Mutating a nanobody against a thioredoxin-like protein

The target was a thioredoxin-like fold domain-containing protein from Burkholderiales.

Target sequence: MTTSALAARPAATLPVPASLPEYARAATARGEPLVVMVTLAGCAFCEVVRGHYLEPMLQRGEVVAVQLDMRDRRTPVQDWQGRPSTGYELARAWRVRVAPTLLFLDERGRELAERLEGMGVADFYGPYLEQRLAQARAQLRSRR

Starting nanobody, numbered sequentially rather than by an antibody scheme: EVQLVESGGGLVQAGGSLRLSCVASGIDVSRQNLAWYRQPPGNERDWVATIMGDSTSYADSVKGRFTVSRDNAKNTLYLQMNSLEPEDTATYYCWDLNTDIWGQGTLVTVSS

Structure prediction before any mutation:
């Protein structure tokens, strides 16, 4: 039995996508953004964001979320042009400099709301996440 | 190991019905975000339907004709397809968004 809850059990996880365009189309078909978590191994706050916020929301069907490790130079991920890329290359292309960074993307990889970067105000992470999701959803709704 | 196996495809006349099954192992269907996609011959994969939590959604081209559902006791995702049209001819795939696993597909051919 784990008494230190999330810290003591296997880390929560999100899918590592084979294809960003496929995930983004799945999300926007429902009026949802694709949430991309740019993560880094050994990042304690990344574990908080994944385990306390994103994974539970994913399990409840409230978000479509994937993860990419910003130092992963090996795992292929299809980019927005259909070409093989990696979390490393994508993070560089997005100019992501800190983990965790959450991106809120449409079906073409355009940002629908301001990204959430770094440790920010950890006590308010939930409200900021909900605000960004609401903004992204409103943007998608206005296009209909 | 996560596996998804589609079945129920076949040849059907326009106006007919089919029910596709996607039997899952290694995951609990009740806890997954799941989708049906289809790939018409010579074309890209198209989204068909998604079930996430208690919410379902459908492509405009299939609304009112197709219904996605789950049977948790059988660990199975279904796609009920009614009023089939030749344009529905495709290989149908189920996809688990939580693990990024796809099934191998089942072919549906709708003849006029």
């Amino acid at each position: 039995m784990t008494t230190s809850a999330l810290a003591a059990r296997p880390a929560a996880t999100l899918p590592v996508p084979a294809s960003l365009p496929e995930y983004a189309r799945a999300a926007t078909a429902r009026g949802e953004p694709l949430v991309v978590m740019v993560t880094l191994a050994g990042c304690a706050f990344c574990e908080v964001v994944r385990g306390h916020y994103l994974e539970p929301m994913l399990q409840r069907g409230e978000v479509v979320a994937v993860q990419l490790d910003m130092r992963d130079r090996r795992t292929p991920v299809q980019d927005w042009q259909g070409r093989p890329s990696t979390g490393y290359e994508l993070a560089r292309a997005w100019r992501v400099r800190v983990a965790p960074t959450l991106l809120f993307l449409d079906e073409r990889g355009r940002e629908l709301a301001e990204r959430l970067e770094g440790m920010g105000v950890a006590d308010f992470y939930g409200p900021y996440l909900e605000q960004r999701l609401a903004q992204a959803r409103a943007q998608l709704r206005s296009r209909r | 190991e996560v596996q998804l196996v589609e079945s129920g495809g076949g040849l059907v006349q326009a106006g007919g019905s089919l029910r596709l099954s996607c039997v899952a192992s290694g995951i609990d269907v009740s806890r997954q975000n799941l989708a049906w996609y289809r790939q018409p011959p010579g074309n890209e994969r198209d989204w068909v339907a998604t079930i996430m939590g208690d919410s379902t959604s459908y492509a405009d081209s299939v609304k009112g004709r197709f219904t996605v559902s789950r049977d948790n006791a059988k660990n199975t995702l279904y796609l009920q397809m009614n009023s089939l049209e030749p344009e529905d001819t495709a290989t149908y795939y189920c996809w688990d968004l939580n693990t990024d696993i796809w099934g191998q597909g089942t072919l549906v051919t709708v003849s006029s």

All structures and binding outcomes here were computed, and none was measured.

The first variant put valine in place of Asp100 in the binder's CDR3, and the model suggested far lower affinity. Aspartate had hydrogen bonded to the backbone of target Ala18 and packed against target Tyr23. No reliable binding mode emerged with valine. Its side chain cannot hydrogen bond, so it probably left that target loop without a polar partner.

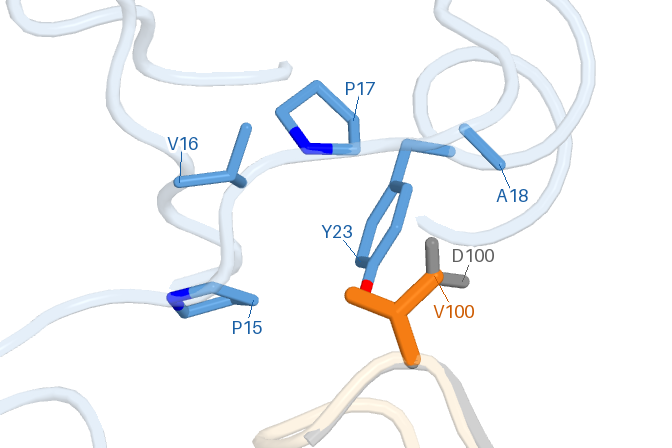
Valine (orange) in place of Asp100 (gray), overlaid on the parent pose near target Val16, Ala18 and Tyr23 (blue). These views use one predicted model apiece and draw its polar contacts as dashes; the discussion ignores those that don't recur across predictions.

Asparagine in place of Gly53 in CDR2, with leucine in place of Asn98 in CDR3, was a large predicted step back from the parent sequence. The glycine had only grazed target Arg60 and Gly61, while Asn98 had rested against target Leu58. The model could not place this variant with confidence, and neither mutation could be singled out.

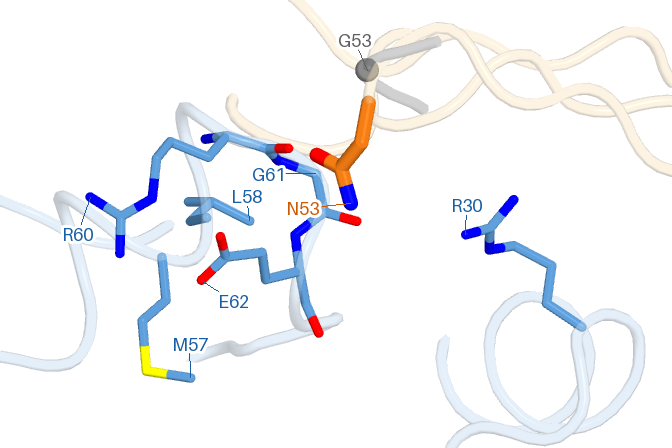
Asparagine in place of Gly53, overlaid on the parent pose near target Arg60 and Gly61.

Isoleucine in place of Asn33 in CDR1 pointed to much poorer binding in the model. The asparagine had hydrogen bonded to the backbone of target Leu58, and without it the docking became uncertain. A hydrocarbon side chain presumably could not satisfy the target's backbone there.

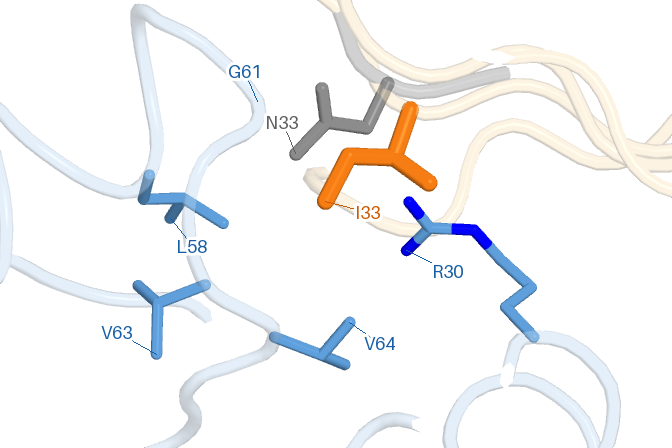
Isoleucine in place of Asn33, with target Leu58, Gly61 and Val63.

With isoleucine in place of Thr50 in CDR2, predicted affinity rose greatly. Threonine had packed against target Arg30, and isoleucine kept that contact while reaching Ala26, a turn away on the same helix. Both side chains branch at the beta carbon, but the larger, nonpolar isoleucine probably covered the alanine and the arginine's aliphatic stem better. Binder Asp46 also gained a salt bridge to target Arg25, and binder Ser55 a hydrogen bond to Arg30, although binder Asn98 left target Leu58. This variant became the parent sequence.

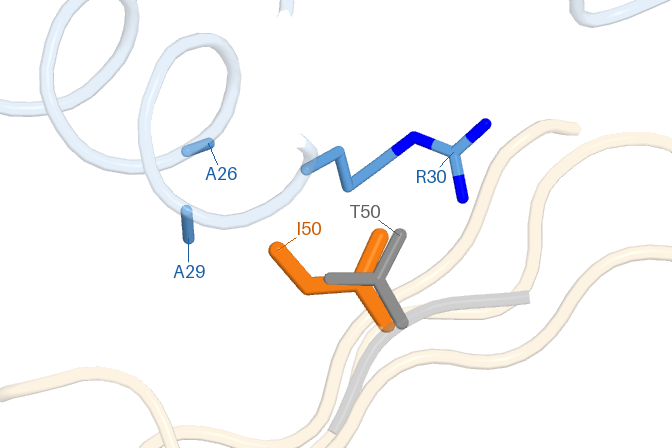
Isoleucine in place of Thr50, with target Ala26, Ala29 and Arg30.

The model suggested that tyrosine in place of Ile50 lowered affinity. The ring packed on target Ala26 and Ala29 but gave up Arg30. Binder Asn98 returned to target Leu58, yet binder Arg45 lost a salt bridge to target Glu22, and binder Trp95 came away from Ala26. The bulkier residue seemed to have shifted the binder along the helix, so isoleucine stayed.

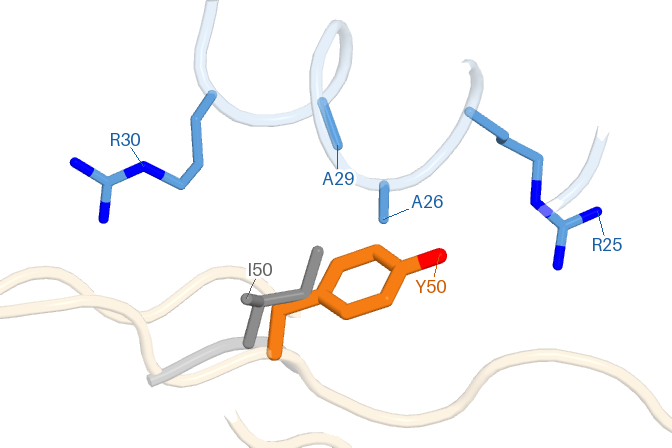
Tyrosine in place of Ile50, with target Ala26, Ala29 and Arg30.

Glycine in place of both Ile50 and the CDR3 residue Leu97 fell far behind the parent sequence in the prediction, with no dependable pose. Ile50 had covered target Ala26 and Arg30, while Leu97 had packed on target Tyr23 and hydrogen bonded to it through the binder's backbone. Removing both side chains probably stripped away nonpolar contact and loosened the chain, though their separate costs were unknown.

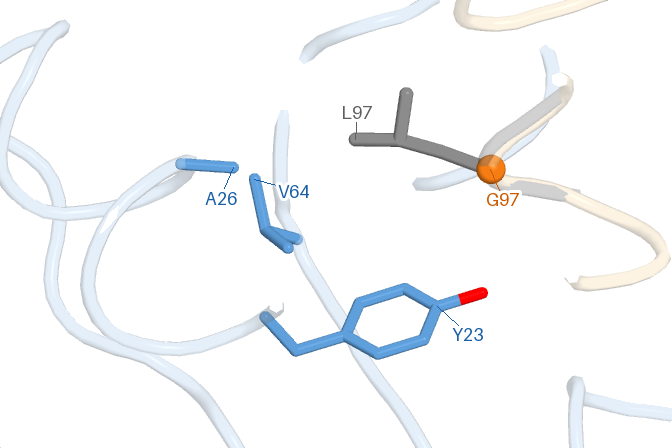
Glycine in place of Leu97, overlaid on the parent pose near target Tyr23, Ala26 and Val64.

Modelling isoleucine in place of Asp96 in CDR3 indicated much weaker binding and left the complex poorly defined. The aspartate had hardly met target Tyr23, so its contacts did not explain the loss. It may have helped shape the binder's own loop.

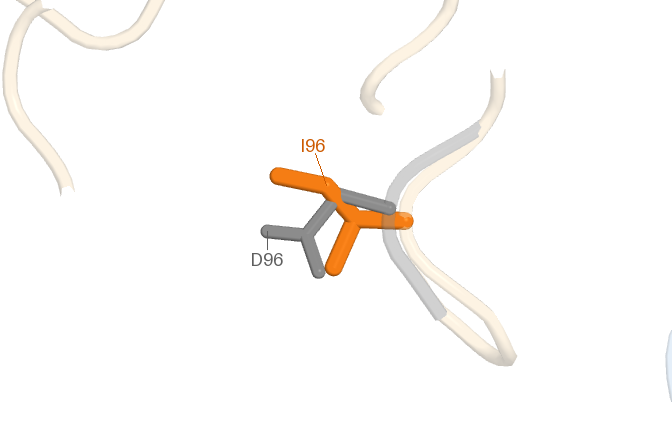
Isoleucine in place of Asp96, overlaid on the parent pose, with no target residue near enough to draw.

After tyrosine was put in place of Ser55 in CDR2, predicted affinity dropped sharply. Serine had hydrogen bonded to target Arg30, whereas the variant found no convincing orientation. Tyrosine also has a hydroxyl, but holds it much farther from the backbone, probably too far for the same bond.

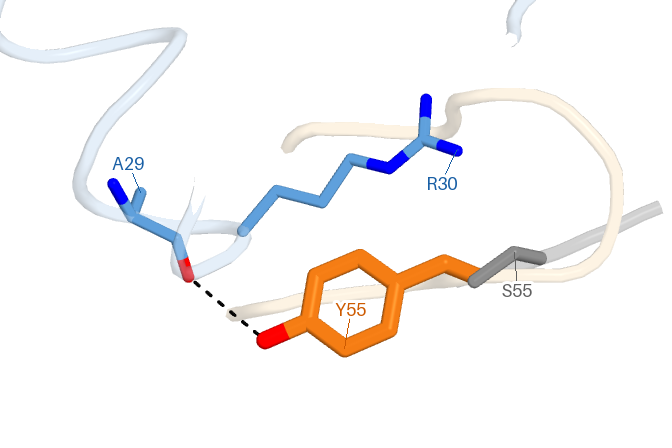
Tyrosine in place of Ser55, with target Ala29 and Arg30.

The model suggested that methionine in place of Leu97 raised affinity. Methionine preserved the backbone hydrogen bond and the packing with target Tyr23, and extended to target Ala26 and the strand residue Val64. Its longer, flexible side chain apparently reached nonpolar surface that leucine could not. Binder Asn33 switched its hydrogen bond from the backbone of target Leu58 to that of Val63, binder Tyr37 met target Glu22, and binder Asn98 regained Leu58. The new parent sequence carried Ile50 and Met97.

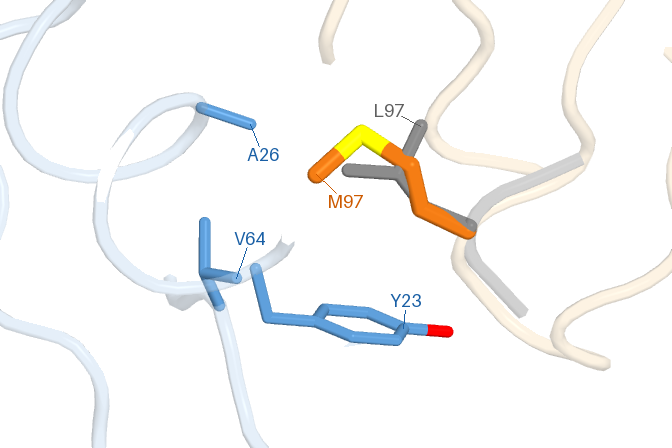
Methionine in place of Leu97, with target Tyr23, Ala26 and Val64.

Proline in place of Asn33, together with phenylalanine in place of Ile50, was a major computed setback that gave no trustworthy complex. Proline could not supply the asparagine's hydrogen bond to target Val63, and phenylalanine put a ring where isoleucine had fitted against target Ala26 and Arg30. Either could have been responsible, since both positions had already proved sensitive.

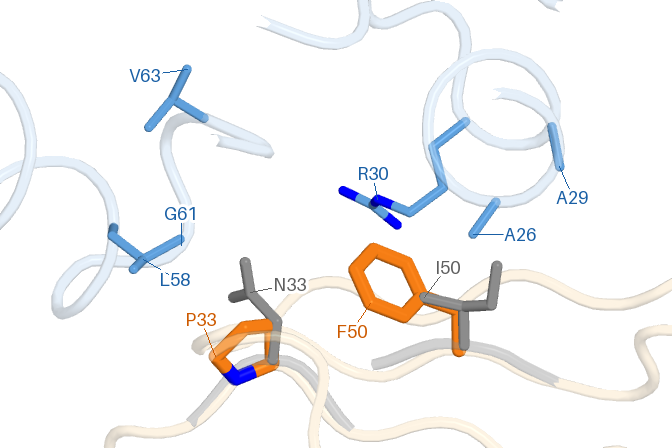
Proline in place of Asn33 and phenylalanine in place of Ile50, overlaid on the parent pose near target Ala26, Arg30 and Val63.

Arginine in place of Ile50 implied far poorer binding in the model, which settled on no clear pose. A long, positive side chain had replaced the compact one lying against target Ala26 and Arg30. Crowding and repulsion from Arg30 were both plausible causes.

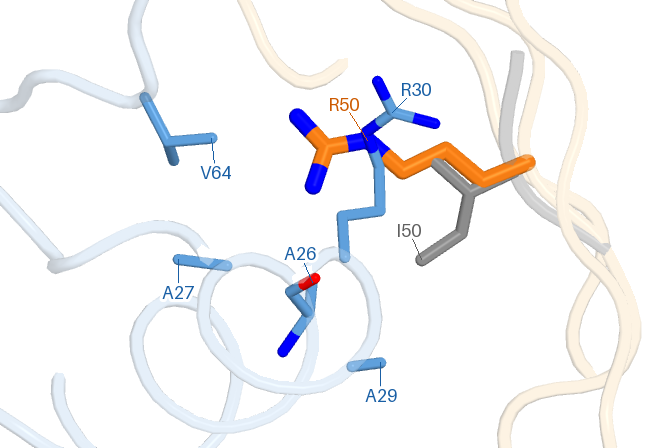
Arginine in place of Ile50, overlaid on the parent pose near target Ala26, Ala29 and Arg30.

Expected affinity was greatly reduced with tyrosine in place of both Trp95 and Asp96 in CDR3, and the binder's placement became doubtful. The tryptophan had spread across target Glu22, Tyr23 and Ala26, a surface that a smaller ring might cover less well. However, replacing the peripheral Asp96 alone had already been costly, so the loss could not be assigned to position 95.

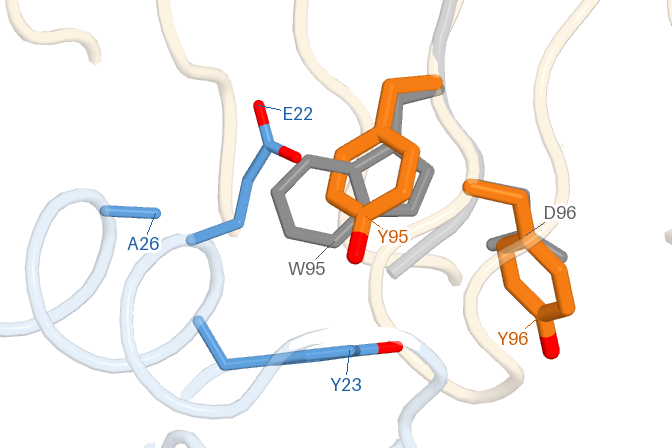
Tyrosines in place of Trp95 and Asp96, overlaid on the parent pose near target Glu22, Tyr23 and Ala26.

The model suggested that tyrosine in place of Ser57 in CDR2, with leucine in place of Asn98, left affinity far lower. Ser57 had hydrogen bonded to target Arg30, and Asn98 had lain against target Leu58. No credible pose remained. Leucine at 98 had now appeared in two unfavorable variants, but never alone, so a ring crowding Arg30 was just as possible an explanation.

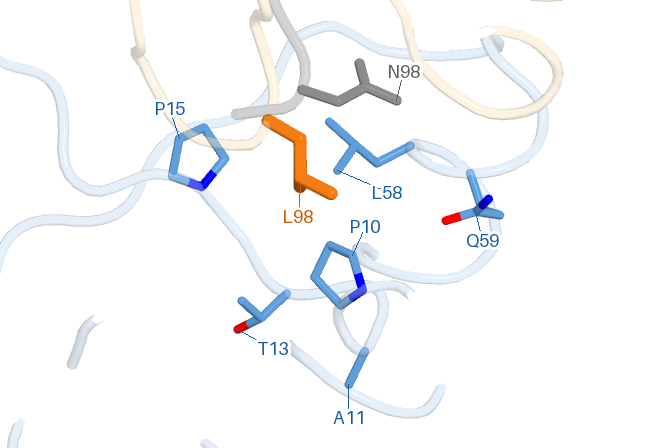
Leucine in place of Asn98, with target Pro15, Leu58 and Gln59.

Phenylalanine in place of Ser55 ranked well below the parent sequence in predicted binding, by a large margin and without a secure pose. It removed the hydroxyl that had bonded to target Arg30. Since tyrosine had fared similarly, this position seemed to need a small polar residue rather than a ring.

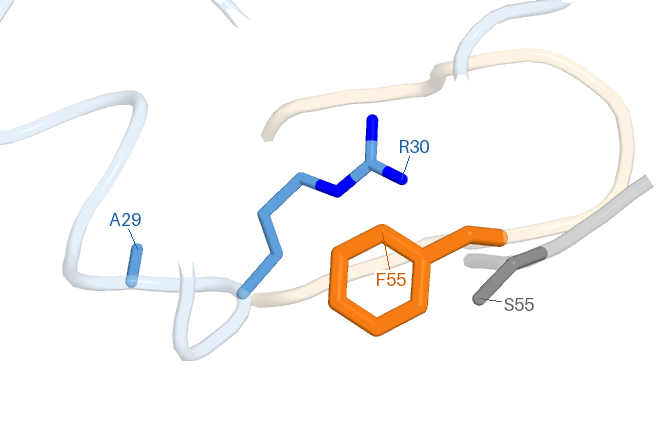
Phenylalanine in place of Ser55, with target Ala29 and Arg30.

Modelling isoleucine in place of both Trp95 and Asn98 suggested much poorer binding, and the interface could not be established. Isoleucine lacks the broad face that tryptophan had laid against target Glu22, Tyr23 and Ala26. That was a likely cost, although the simultaneous change beside target Leu58 may also have mattered.

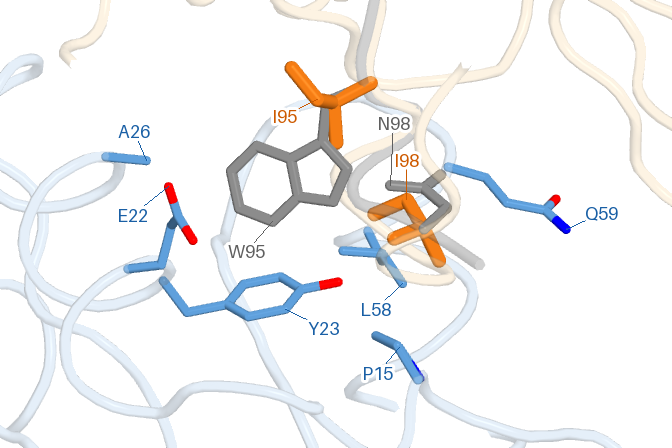
Isoleucines in place of Trp95 and Asn98, overlaid on the parent pose near target Glu22, Tyr23, Ala26 and Leu58.

With glutamate in place of Met97, computed affinity fell steeply and no firm binding mode was found. Glutamate has a similar reach, but would bring a charge into the patch formed by target Tyr23, Ala26 and Val64. Burying it without a compensating partner was probably too expensive.

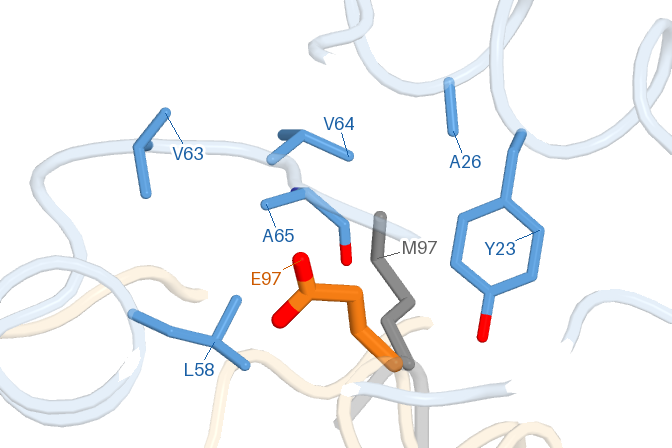
Glutamate in place of Met97, overlaid on the parent pose near target Tyr23, Ala26 and Val64.

The model suggested a large loss of affinity for tryptophan in place of Ile50, and could not dock the variant reliably. The space against target Ala26 and Arg30 was probably too tight for an indole ring. Together with the tyrosine result, this argued that fit mattered more than sheer nonpolar area.

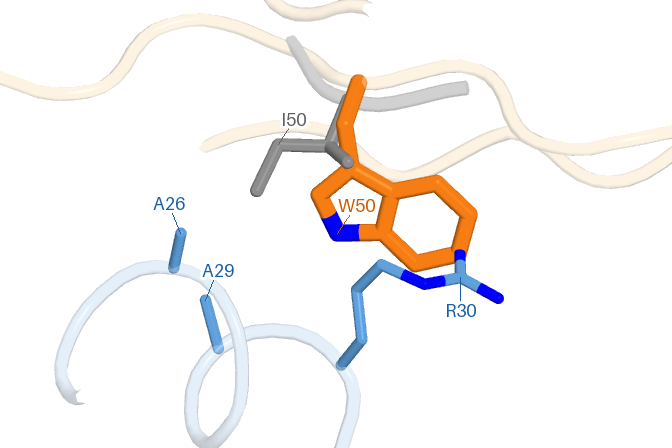
Tryptophan in place of Ile50, overlaid on the parent pose near target Ala26, Ala29 and Arg30.

Threonine in place of Ser57, with asparagine in place of Asp100, was a predicted improvement on the parent sequence. Threonine kept the hydrogen bond to target Arg30. Asparagine still packed on target Tyr23, but bonded to the backbone of target Val16 instead of Ala18. The binder's backbone at Met52 and Ser55 gained hydrogen bonds to Arg30, and binder Trp47 gained packing against target Arg25. Both mutations preserved polar chemistry while adjusting it, which may have let the binder seat more closely. Neither was tested alone, and both were kept.

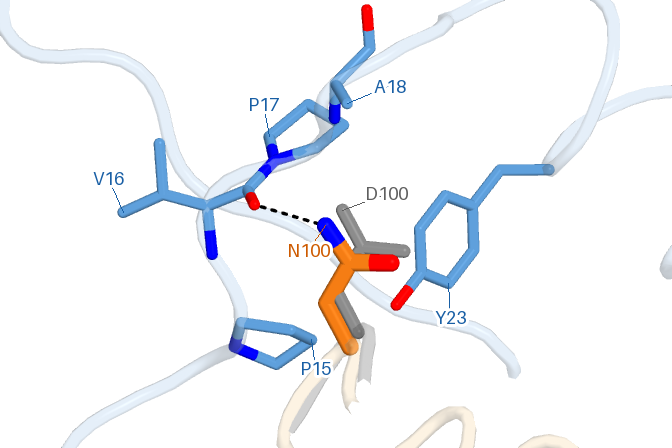
Asparagine in place of Asp100, with target Val16, Ala18 and Tyr23.

That variant was the best overall. It differed from the start by Ile50, Thr57, Met97 and Asn100, had a confidently modelled interface, and was predicted to bind far better.

Final sequence: EVQLVESGGGLVQAGGSLRLSCVASGIDVSRQNLAWYRQPPGNERDWVAIIMGDSTTYADSVKGRFTVSRDNAKNTLYLQMNSLEPEDTATYYCWDMNTNIWGQGTLVTVSS

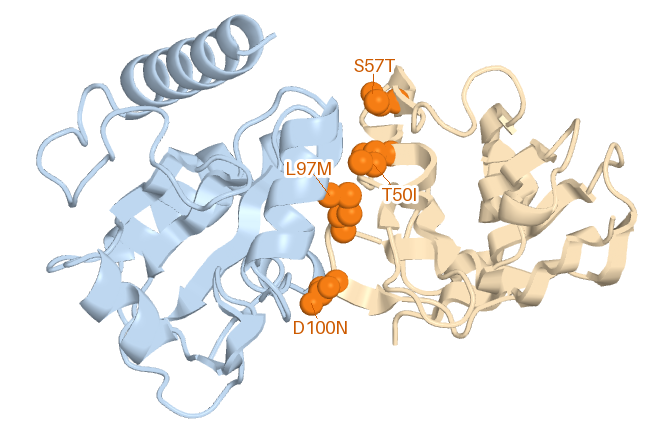
The whole final complex, with the target pale blue, the binder pale orange and side chains that differ from the start as orange spheres.

The predictions favored a binder that gripped the target helix from Glu22 to Arg30, with nonpolar side chains at the center. Binder position 50 did best with a compact, branched isoleucine against Ala26 and Arg30, and position 97 with a flexible methionine reaching Tyr23 and Val64. Binder Trp95 covered Glu22 and Tyr23, and binder Met52 spanned Arg30, Gly61, Val63 and Val64, although neither was tested on its own.

Around that center, the model favored small polar residues: binder Ser55 and Thr57 for target Arg30, and binder Asn33 and Asn100 for the target backbone at Val63 and Val16. Binder Asn98 rested on target Leu58. The framework contributed too, with Arg45 and Asp46 forming salt bridges to target Glu22 and Arg25, and Trp47 and Trp102 packing on the same helix.

The predictions argued against aromatic rings at binder positions 50 and 55, arginine at 50, glutamate at 97, and branched nonpolar residues at 33, 96 and 100. They favored modest changes of shape that kept hydrogen bonds to the target available.